# Designing an antibody against a DUF4251 domain protein

The target is a DUF4251 domain-containing protein from Bacteroidota, and the binder is an antibody Fv.

Target sequence: MKKLFFLCLLTASIFNCRAQIVHSAEHIILPLPKGAQKLTAQQVNTLTSLTNSQAISKFKLAPPYNFRFDNIVINIYNIGRNEASNNLTRKKASRDEGFSFLKRRGNNSYHSVIKDIYNKRALIVNYTYGGHVYCFVDIQNSDKTFTLPLKLSYPEADSVKAAGLLDDILNNAQFTQ

Starting Fv: VH: QVQLQQSRAELARPGASVKMSCKASGYNFTTGMLQWVKQRPGQALEWIGYIYILLDVTKNNQKFKDKATLTADKSSSTAYMQLSSLTSDDSAVYYCARRYYYDEYWGQGTTLTVSS VL: DIVLTQSPAILSVTPGDSVSLSCRASQSVGNSLHWYQQRSHESPRLLITYASKRESGIPSRFSGNGSGTDFTLNINSVETEDFGMYFCQQLSQLPFTFGGGTKLEIK

The two are predicted to dock like this:
Amino acid sequence: MKKLFFLCLLTASIFNCRAQIVHSAEHIILPLPKGAQKLTAQQVNTLTSLTNSQAISKFKLAPPYNFRFDNIVINIYNIGRNEASNNLTRKKASRDEGFSFLKRRGNNSYHSVIKDIYNKRALIVNYTYGGHVYCFVDIQNSDKTFTLPLKLSYPEADSVKAAGLLDDILNNAQFTQ
Amino acid sequence: QVQLQQSRAELARPGASVKMSCKASGYNFTTGMLQWVKQRPGQALEWIGYIYILLDVTKNNQKFKDKATLTADKSSSTAYMQLSSLTSDDSAVYYCARRYYYDEYWGQGTTLTVSS
Amino acid sequence: DIVLTQSPAILSVTPGDSVSLSCRASQSVGNSLHWYQQRSHESPRLLITYASKRESGIPSRFSGNGSGTDFTLNINSVETEDFGMYFCQQLSQLPFTFGGGTKLEIK
Repeated sequence: MKKLFFLCLLTASIFNCRAQIVHSAEHIILPLPKGAQKLTAQQVNTLTSLTNSQAISKFKLAPPYNFRFDNIVINIYNIGRNEASNNLTRKKASRDEGFSFLKRRGNNSYHSVIKDIYNKRALIVNYTYGGHVYCFVDIQNSDKTFTLPLKLSYPEADSVKAAGLLDDILNNAQFTQ
Repeated sequence: QVQLQQSRAELARPGASVKMSCKASGYNFTTGMLQWVKQRPGQALEWIGYIYILLDVTKNNQKFKDKATLTADKSSSTAYMQLSSLTSDDSAVYYCARRYYYDEYWGQGTTLTVSS
Repeated sequence: DIVLTQSPAILSVTPGDSVSLSCRASQSVGNSLHWYQQRSHESPRLLITYASKRESGIPSRFSGNGSGTDFTLNINSVETEDFGMYFCQQLSQLPFTFGGGTKLEIK
């Protein structure tokens, strides 16, 4: 069952209202900018096909929720509830090792960090490959019992716009308990 | 409203270092990118770099990698740029600017004069 | 580095004239090309973002077009407050370079 929330944040910025979709099993409100559009399954398959040249598994086609904001693709995955999903330190170490080949090939774009953001924690991993930026985000509640994985994918030309989107997601995401 | 208040004009000797500030108000300091720009009198703008405060990431123009160091203090909502090993070529106005989606706000600039 | 070449370097006009300022990139920047105005002794002011999107509060006499490598800023019926420097900047690829500028001056 999908439910469309309009979370209107009173801001001085360009984004006055947000449309969001909450998957009932996820227990999170994830605000997206006014211009975000839900993608169809066909659009997801097409975009996944175009970006599957990366080191990430190319056979994972359908995260539950997929949106586009301008040229920025947003993939929202199922919430993680187990210790492996909730251990951000181990996840970071695993990703740092798994992407170490980028530096060996002269690509110095890889960056990873764990940050506390209000009552949330997040692991943020990003790198550039083939003219596109890939940003993997694991947002975790304060109890460390739920972790929401999401991905942003966008052309380098959209990096400044994507930073604003990431800021809004990380600052305004809310876990419902 | 968004405001970026830059530190006062600096006079420095060759070989010294200076540290300029850019104090932000009217928005969440961790949003957007805060960039630094150089402009010598009568000349074009030069991009120095940015700091993405939310993630503690800086990116510098290679031309400035040994010249400019970008930092920020979240508790005071203030960004800093340190210029080292000053020469007369470093005499310029230096701007900080914040970009957030389609919005951009500039500080008033800090003038640096490097003279013997 | 992406080089942005602005032309002409100087454009002398009378108020009421319509003008076009050119910015050419050495390689494609998509639509991530942004235009700034700088009046004497002022900070730069963003006019146009993403090639053609006018900033809030910018008069409709300003417009931008182009994509890829060739971009134009248009000023229809120049007003006395429009004299000054105009810069383009690309935000497609680090470093985020500026053009050399076009000076718009009164004839």

The site centers on a helical stretch around Val160 to Leu170, bordered by strands carrying Phe69, His111, Lys115 and Ile124 and loops carrying Tyr118 and Glu156. H: and L: mark the binder's heavy and light chains, each numbered sequentially; target residues have no prefix.

All structures and binding changes here come from a computational model, not from measurement. Each variant is built on and compared with the reference, the best design so far.

## Variant 1

What are tryptophan in place of H:Leu55 and arginine in place of H:Tyr101 likely to do to binding?

Result: Likely diminish it greatly. No reliable complex emerges. H:Leu55 rests on Ile124, while H:Tyr101 lies against Phe69, Gly164 and Leu165 and hydrogen-bonds to Asp168 and the helix backbone. Arginine could pair with Asp168 but probably cannot reproduce that ring's fit.

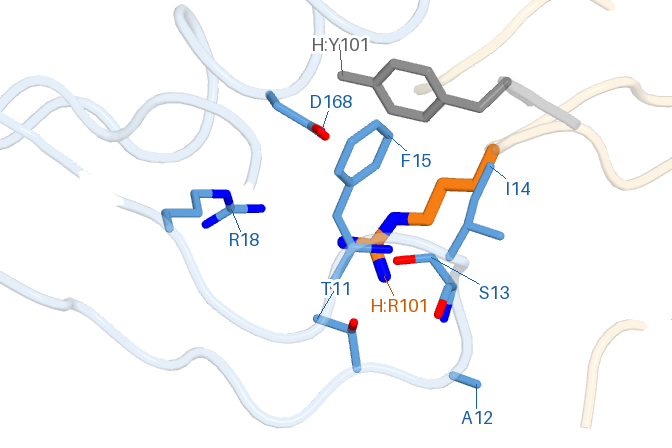
Arginine in place of H:Tyr101 near Phe15, Arg18 and Asp168, overlaid on the reference pose, with the old side chain gray, the new one orange and target residues blue. Here and below, any dashes link polar atoms that lie close in one sampled model; the text goes by what most predictions agree on, which may be fewer bonds.

## Variant 2

Are isoleucine in place of H:Tyr52 and alanine in place of L:Ser92 harmful or helpful?

Result: Very harmful, the model predicts. The pose becomes uncertain. Isoleucine cannot make the tyrosine's hydrogen bonds to Asp167 and the Ala163 backbone, though the change at L:Ser92, which touches Ala157, may also matter.

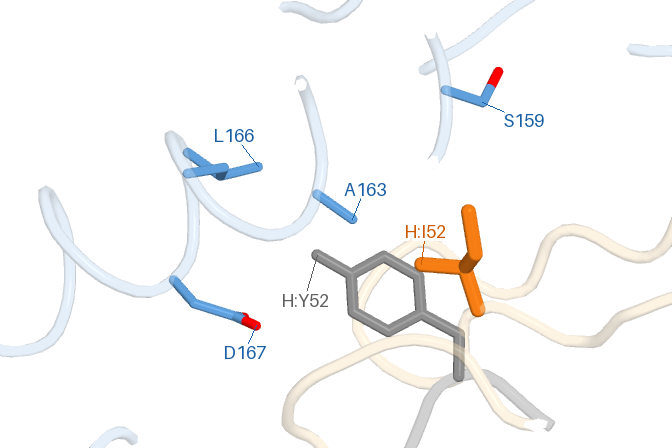
Isoleucine in place of H:Tyr52, with Ala163, Leu166 and Asp167.

## Variant 3

Would histidine in place of H:Asn28 and glutamate in place of H:Leu54 help or hurt the interaction?

Result: Hurt badly, by prediction. No dependable pose is found. H:Asn28 hydrogen-bonds to Tyr118, and H:Leu54 sits against Ile117, Asp167 and Leu170. Glutamate there would plausibly bring charge onto a greasy patch and repel Asp167.

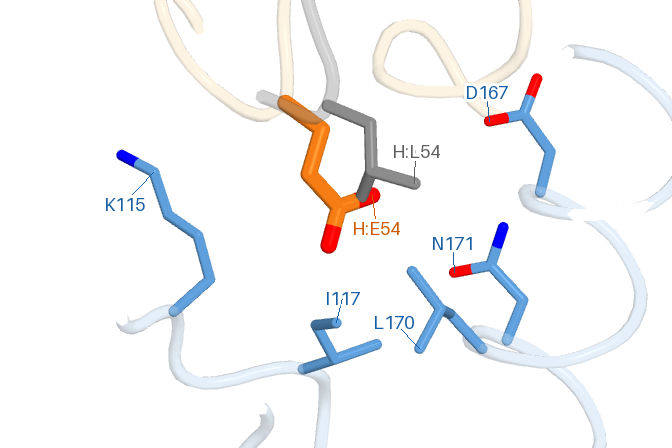
Glutamate in place of H:Leu54 near Ile117, Asp167 and Leu170, overlaid on the reference pose.

## Variant 4

Is the variant with lysine in place of H:Tyr101 and alanine in place of L:Ser92 predicted to strengthen or weaken binding?

Result: Predicted to weaken it sharply. The model cannot place the antibody with confidence. Lysine complements Asp168 in charge but lacks the flat surface that tyrosine lays across Gly164.

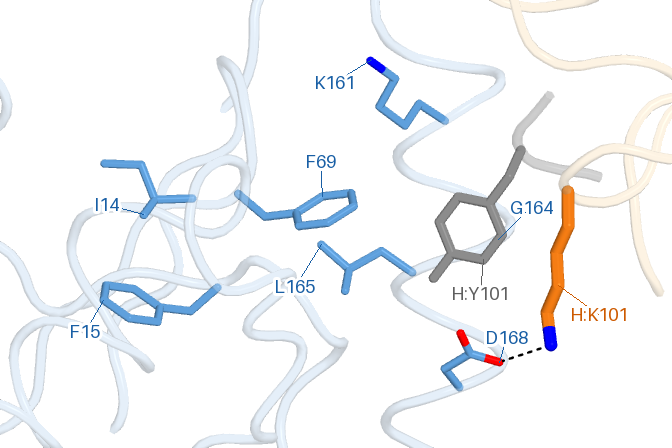
Lysine in place of H:Tyr101, with Phe69, Gly164, Leu165 and Asp168.

## Variant 5

What are tryptophan in place of H:Leu55, asparagine in place of L:Ser32 and proline in place of L:Phe96 likely to do to binding?

Result: Likely diminish it greatly. The original residues contact Ile124, Ala157 and Val160, respectively. Tryptophan may crowd the strand and proline may distort its loop, but without a trustworthy pose the cause stays open.

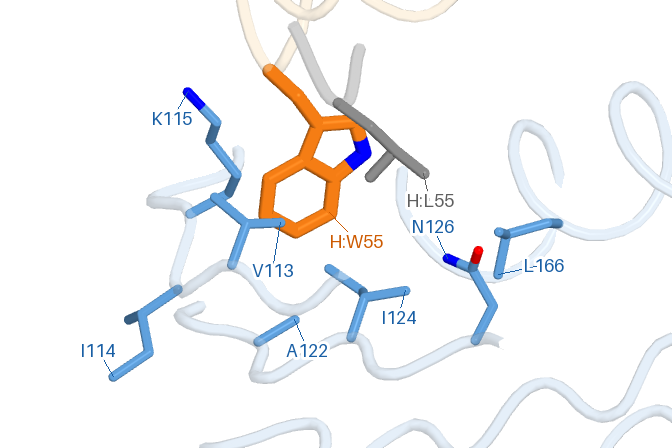
Tryptophan in place of H:Leu55 near Lys115, Ile124 and Leu166, overlaid on the reference pose.

## Variant 6

Are tryptophan in place of H:Met33, serine in place of H:Tyr100 and glutamate in place of L:Tyr50 harmful or helpful?

Result: Very harmful, as modelled. No convincing complex forms. Tryptophan adds bulk beside Val160 and Ala163, and serine is probably too short to cover Gly164 and reach Asp168. Any attraction between glutamate and Lys161, which L:Tyr50 touches, seems insufficient to compensate.

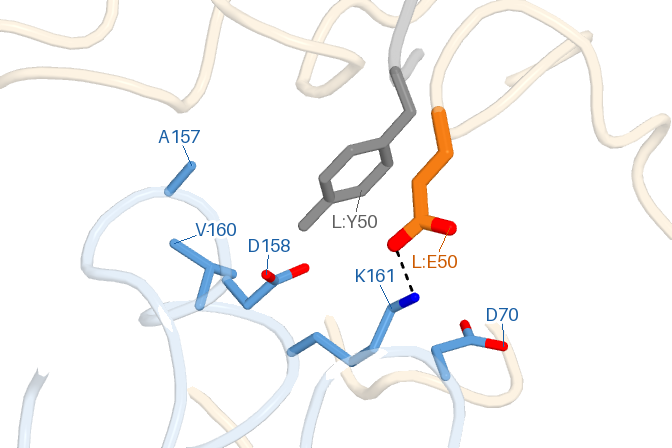
Glutamate in place of L:Tyr50, with Asp70, Asp158 and Lys161.

## Variant 7

Would isoleucine in place of H:Thr31, aspartate in place of H:Tyr52 and glycine in place of H:Asp103 help or hurt the interaction?

Result: Hurt severely, the model suggests. The binding mode is unresolved. H:Thr31 and H:Tyr52 both contact Asp167, which would now face a greasy group and a like charge. H:Asp103 has no consistent target contact, but glycine might loosen its loop.

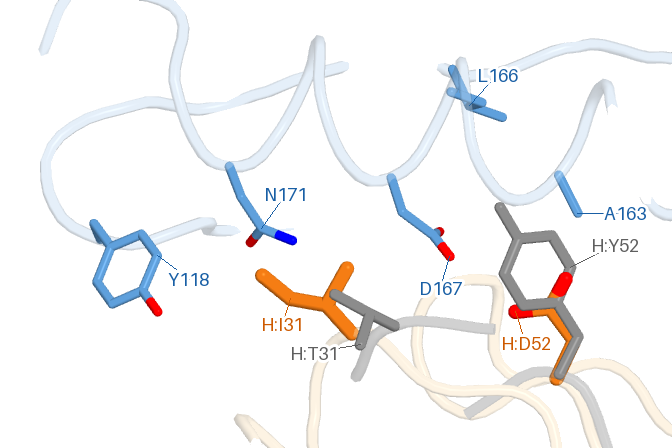
Isoleucine in place of H:Thr31 and aspartate in place of H:Tyr52 near Tyr118, Ala163 and Asp167, overlaid on the reference pose.

## Variant 8

Is the variant with phenylalanine in place of H:Leu54 and glutamate in place of H:Asp56 predicted to strengthen or weaken binding?

Result: Predicted to weaken it greatly. The pose is unreliable, although both mutations preserve chemical character. Larger side chains may spoil the fit against Ile117 and Leu170, or H:Asp56's salt bridge with Lys115.

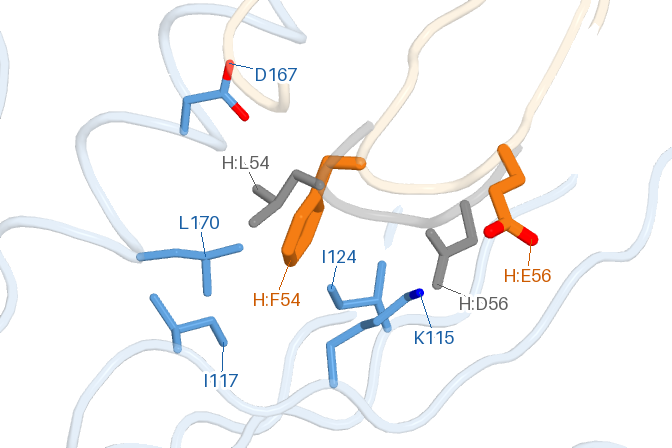
Phenylalanine in place of H:Leu54 and glutamate in place of H:Asp56, with Lys115, Ile117 and Leu170.

## Variant 9

What are methionine in place of H:Tyr101 and alanine in place of L:Ser92 likely to do to binding?

Result: Likely diminish it. Methionine still touches Phe69 and Gly164 but loses Leu165, Asp168 and all the tyrosine's hydrogen bonds. Alanine keeps the Ala157 contact, and H:Tyr102 reaches Phe69. Only position 101 differs from variant 4, so methionine appears better tolerated than lysine.

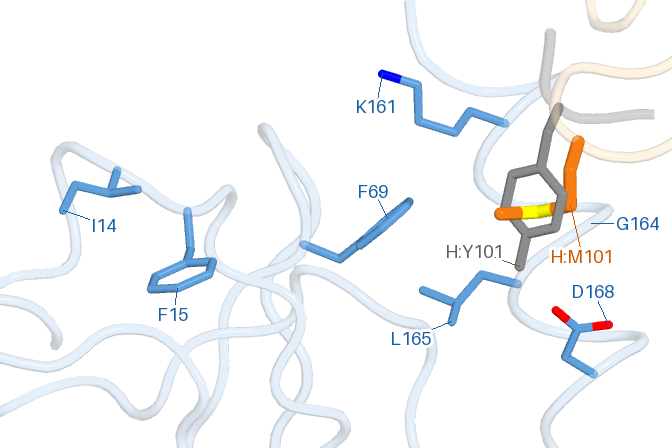
Methionine in place of H:Tyr101, with Phe69, Gly164, Leu165 and Asp168.

## Variant 10

Are asparagine in place of H:Leu54 and phenylalanine in place of H:Tyr101 harmful or helpful?

Result: Very harmful, by prediction. No firm pose appears. Phenylalanine keeps the ring but lacks the hydroxyl for hydrogen bonding, while asparagine offers Ile117 and Leu170 little hydrophobic surface. Either could be responsible.

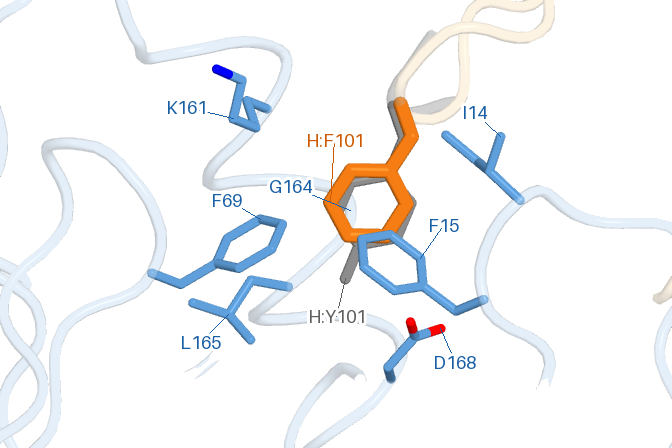
Phenylalanine in place of H:Tyr101 near Phe69, Gly164 and Asp168, overlaid on the reference pose.

## Variant 11

Would valine in place of H:Met33 and isoleucine in place of H:Val57 help or hurt the interaction?

Result: Help, the model predicts. Valine keeps Val160 but gives up Ala163, and isoleucine stays on His111. H:Tyr50 now meets Val160, H:Lys59 forms a salt bridge with Glu156, and L:Leu94 also touches Glu156. H:Leu54 loses Asp167 and Leu170, and L:Tyr50 loses Lys161. The gain may reflect a resettled interface. This variant becomes the reference.

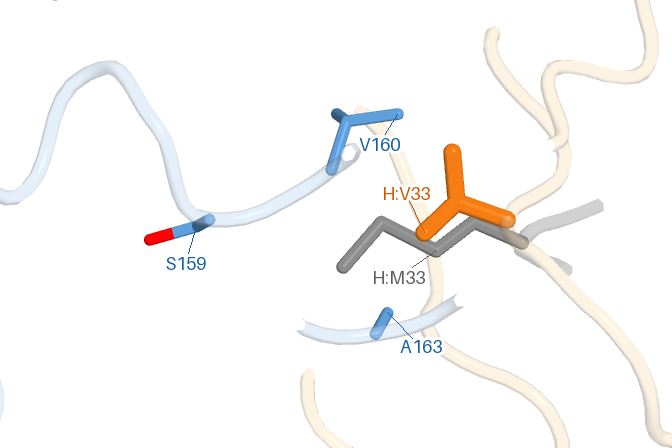
Valine in place of H:Met33, with Ser159, Val160 and Ala163.

## Variant 12

Is the variant with glutamate in place of H:Lys59, glutamine in place of H:Tyr101 and tryptophan in place of L:Phe96 predicted to strengthen or weaken binding?

Result: Predicted to weaken it sharply. No credible pose remains. Glutamate would turn the Glu156 salt bridge into repulsion, and glutamine removes the ring from the helix. The effect at L:Phe96, now beside Ala157, cannot be separated out.

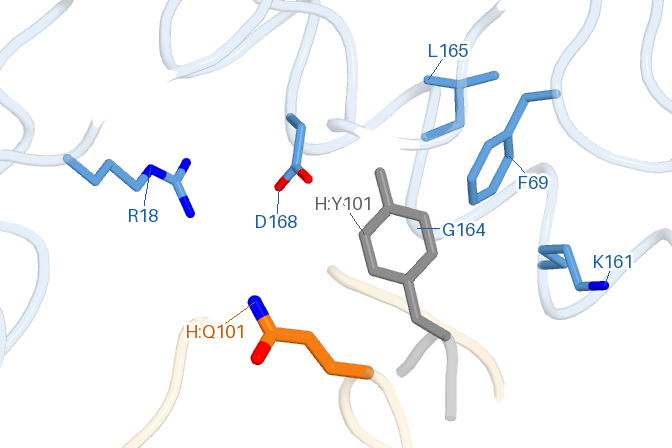
Glutamine in place of H:Tyr101 near Phe69, Gly164 and Asp168, overlaid on the reference pose.

## Variant 13

What are asparagine in place of H:Tyr52, leucine in place of H:Arg99 and tryptophan in place of L:Phe96 likely to do to binding?

Result: Likely enhance it greatly. Leucine and tryptophan both lie against Val160, plausibly giving it a better hydrophobic surround. Asparagine only grazes Ala163, so the tyrosine's hydrogen bonds seem dispensable here. H:Leu55 gains Leu166, H:Leu54 regains Asp167 and L:Tyr50 regains Lys161. H:Val33 and H:Tyr50 leave Val160, and the Glu156 salt bridge disappears. All three mutations enter the reference.

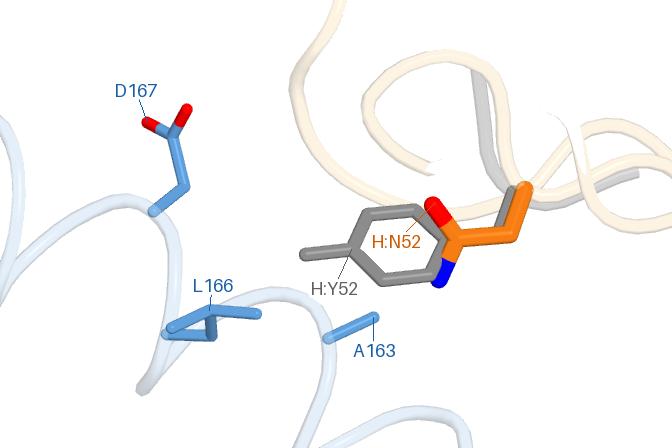
Asparagine in place of H:Tyr52, with Ala163, Leu166 and Asp167.

## Variant 14

Are aspartate in place of H:Leu99, arginine in place of H:Tyr101 and aspartate in place of L:Ser92 harmful or helpful?

Result: Very harmful, as computed. The antibody has no well-defined placement. One aspartate puts charge against Val160, the other approaches acidic Glu156, and the tyrosine's contacts are given up. Each is a plausible liability.

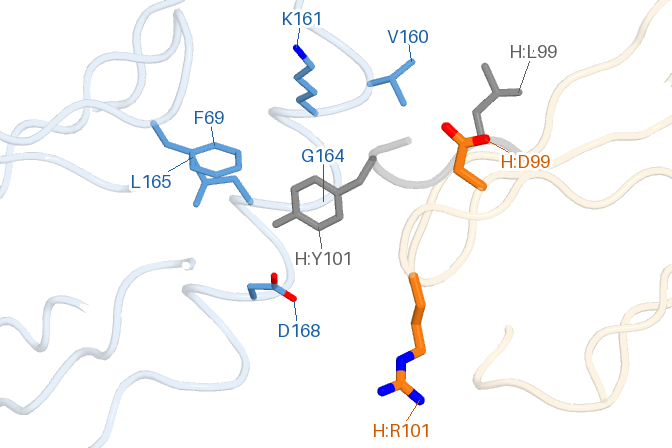
Arginine in place of H:Tyr101 and aspartate in place of H:Leu99 near Phe69, Val160 and Asp168, overlaid on the reference pose.

## Variant 15

Would valine in place of H:Asn52 and tryptophan in place of L:Ser92 help or hurt the interaction?

Result: Hurt, by prediction. Valine brushes Ala163 as asparagine does, and tryptophan makes firmer contact with Ala157. However, H:Leu54 loses a backbone hydrogen bond to Lys115 and H:Leu55 loses Leu166, suggesting that their loop shifts.

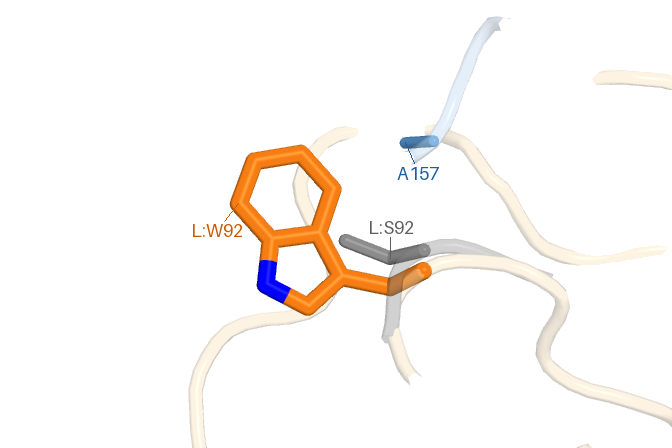
Tryptophan in place of L:Ser92, with Ala157.

## Variant 16

Is the variant with serine in place of H:Thr31 and asparagine in place of L:Leu94 predicted to strengthen or weaken binding?

Result: Predicted to strengthen it. Serine eases off Asp167, and asparagine drops leucine's faint contact with Glu156. New hydrogen bonds join H:Asn28 to Asp167 and H:Thr30 to Tyr118, perhaps because the smaller serine lets its neighbors approach. Both mutations join the reference.

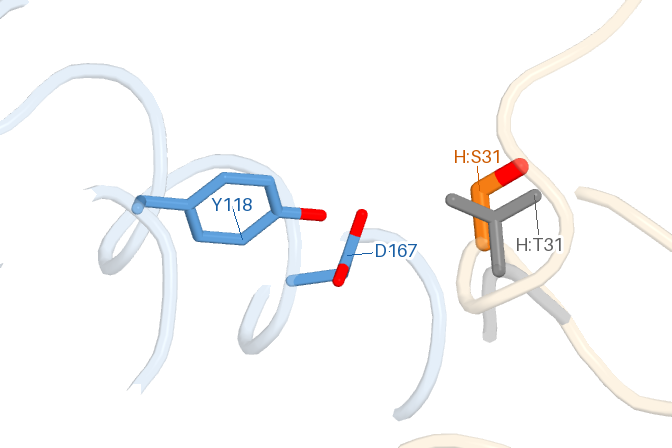
Serine in place of H:Thr31, with Tyr118 and Asp167.

## Variant 17

What are alanine in place of H:Asn28 and arginine in place of H:Leu99 likely to do to binding?

Result: Likely diminish it greatly. Alanine loses the hydrogen bonds to Tyr118 and Asp167, and H:Thr30's bond to Tyr118 goes too. Arginine still touches Val160 but probably suits it less well than leucine. The reference stands.

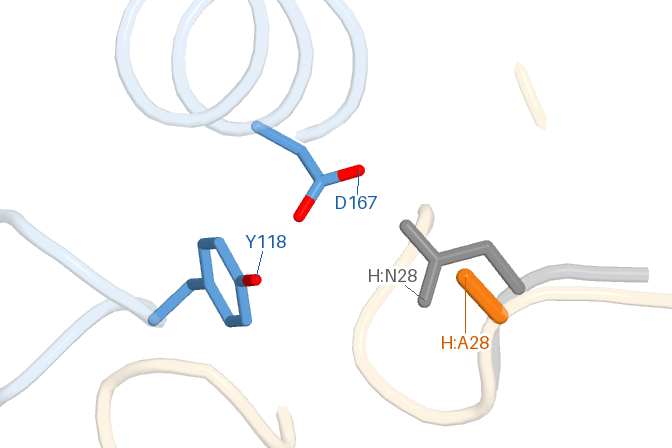
Alanine in place of H:Asn28, with Tyr118 and Asp167.

## What the target asks of a binder

Variant 16 is the best design, with a confidently modelled interface and much stronger predicted binding than the start. It carries H:Ser31, H:Val33, H:Asn52, H:Ile57, H:Leu99, L:Asn94 and L:Trp96.

Final Fv: VH: QVQLQQSRAELARPGASVKMSCKASGYNFTSGVLQWVKQRPGQALEWIGYINILLDITKNNQKFKDKATLTADKSSSTAYMQLSSLTSDDSAVYYCARLYYYDEYWGQGTTLTVSS VL: DIVLTQSPAILSVTPGDSVSLSCRASQSVGNSLHWYQQRSHESPRLLITYASKRESGIPSRFSGNGSGTDFTLNINSVETEDFGMYFCQQLSQNPWTFGGGTKLEIK

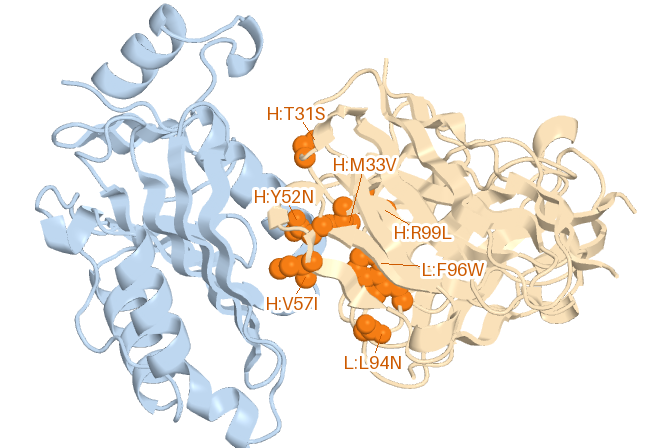
The final complex, with the target pale blue, the binder pale orange and side chains that differ from the start as orange spheres.

Mutations always came in groups, so advice on single positions is inference. Along the helix, the predictions favor H:Tyr101, which combines ring packing with hydrogen bonds; every variant replacing it fares worse. H:Tyr100 also binds Asp168, while H:Tyr102 and L:Tyr50 flank Lys161. Val160 appears to prefer hydrophobic partners, here H:Leu99 and L:Trp96.

Toward the strands, the predictions favor medium-sized aliphatic side chains: H:Leu54 on Leu166 and Leu170, H:Leu55 on Ile124 and Leu166, and H:Ile57 on His111. H:Asp56 supplies a negative charge for Lys115. Tyr118 and Asp167 suit small polar partners, H:Asn28 and H:Thr30, with H:Ser31 and H:Asn52 nearby.

The predictions argue against acidic groups facing Asp167 or Glu156, charge against Val160, extra bulk at H:Leu54 or H:Leu55, and trading H:Tyr101 for a positive charge merely because Asp168 is close.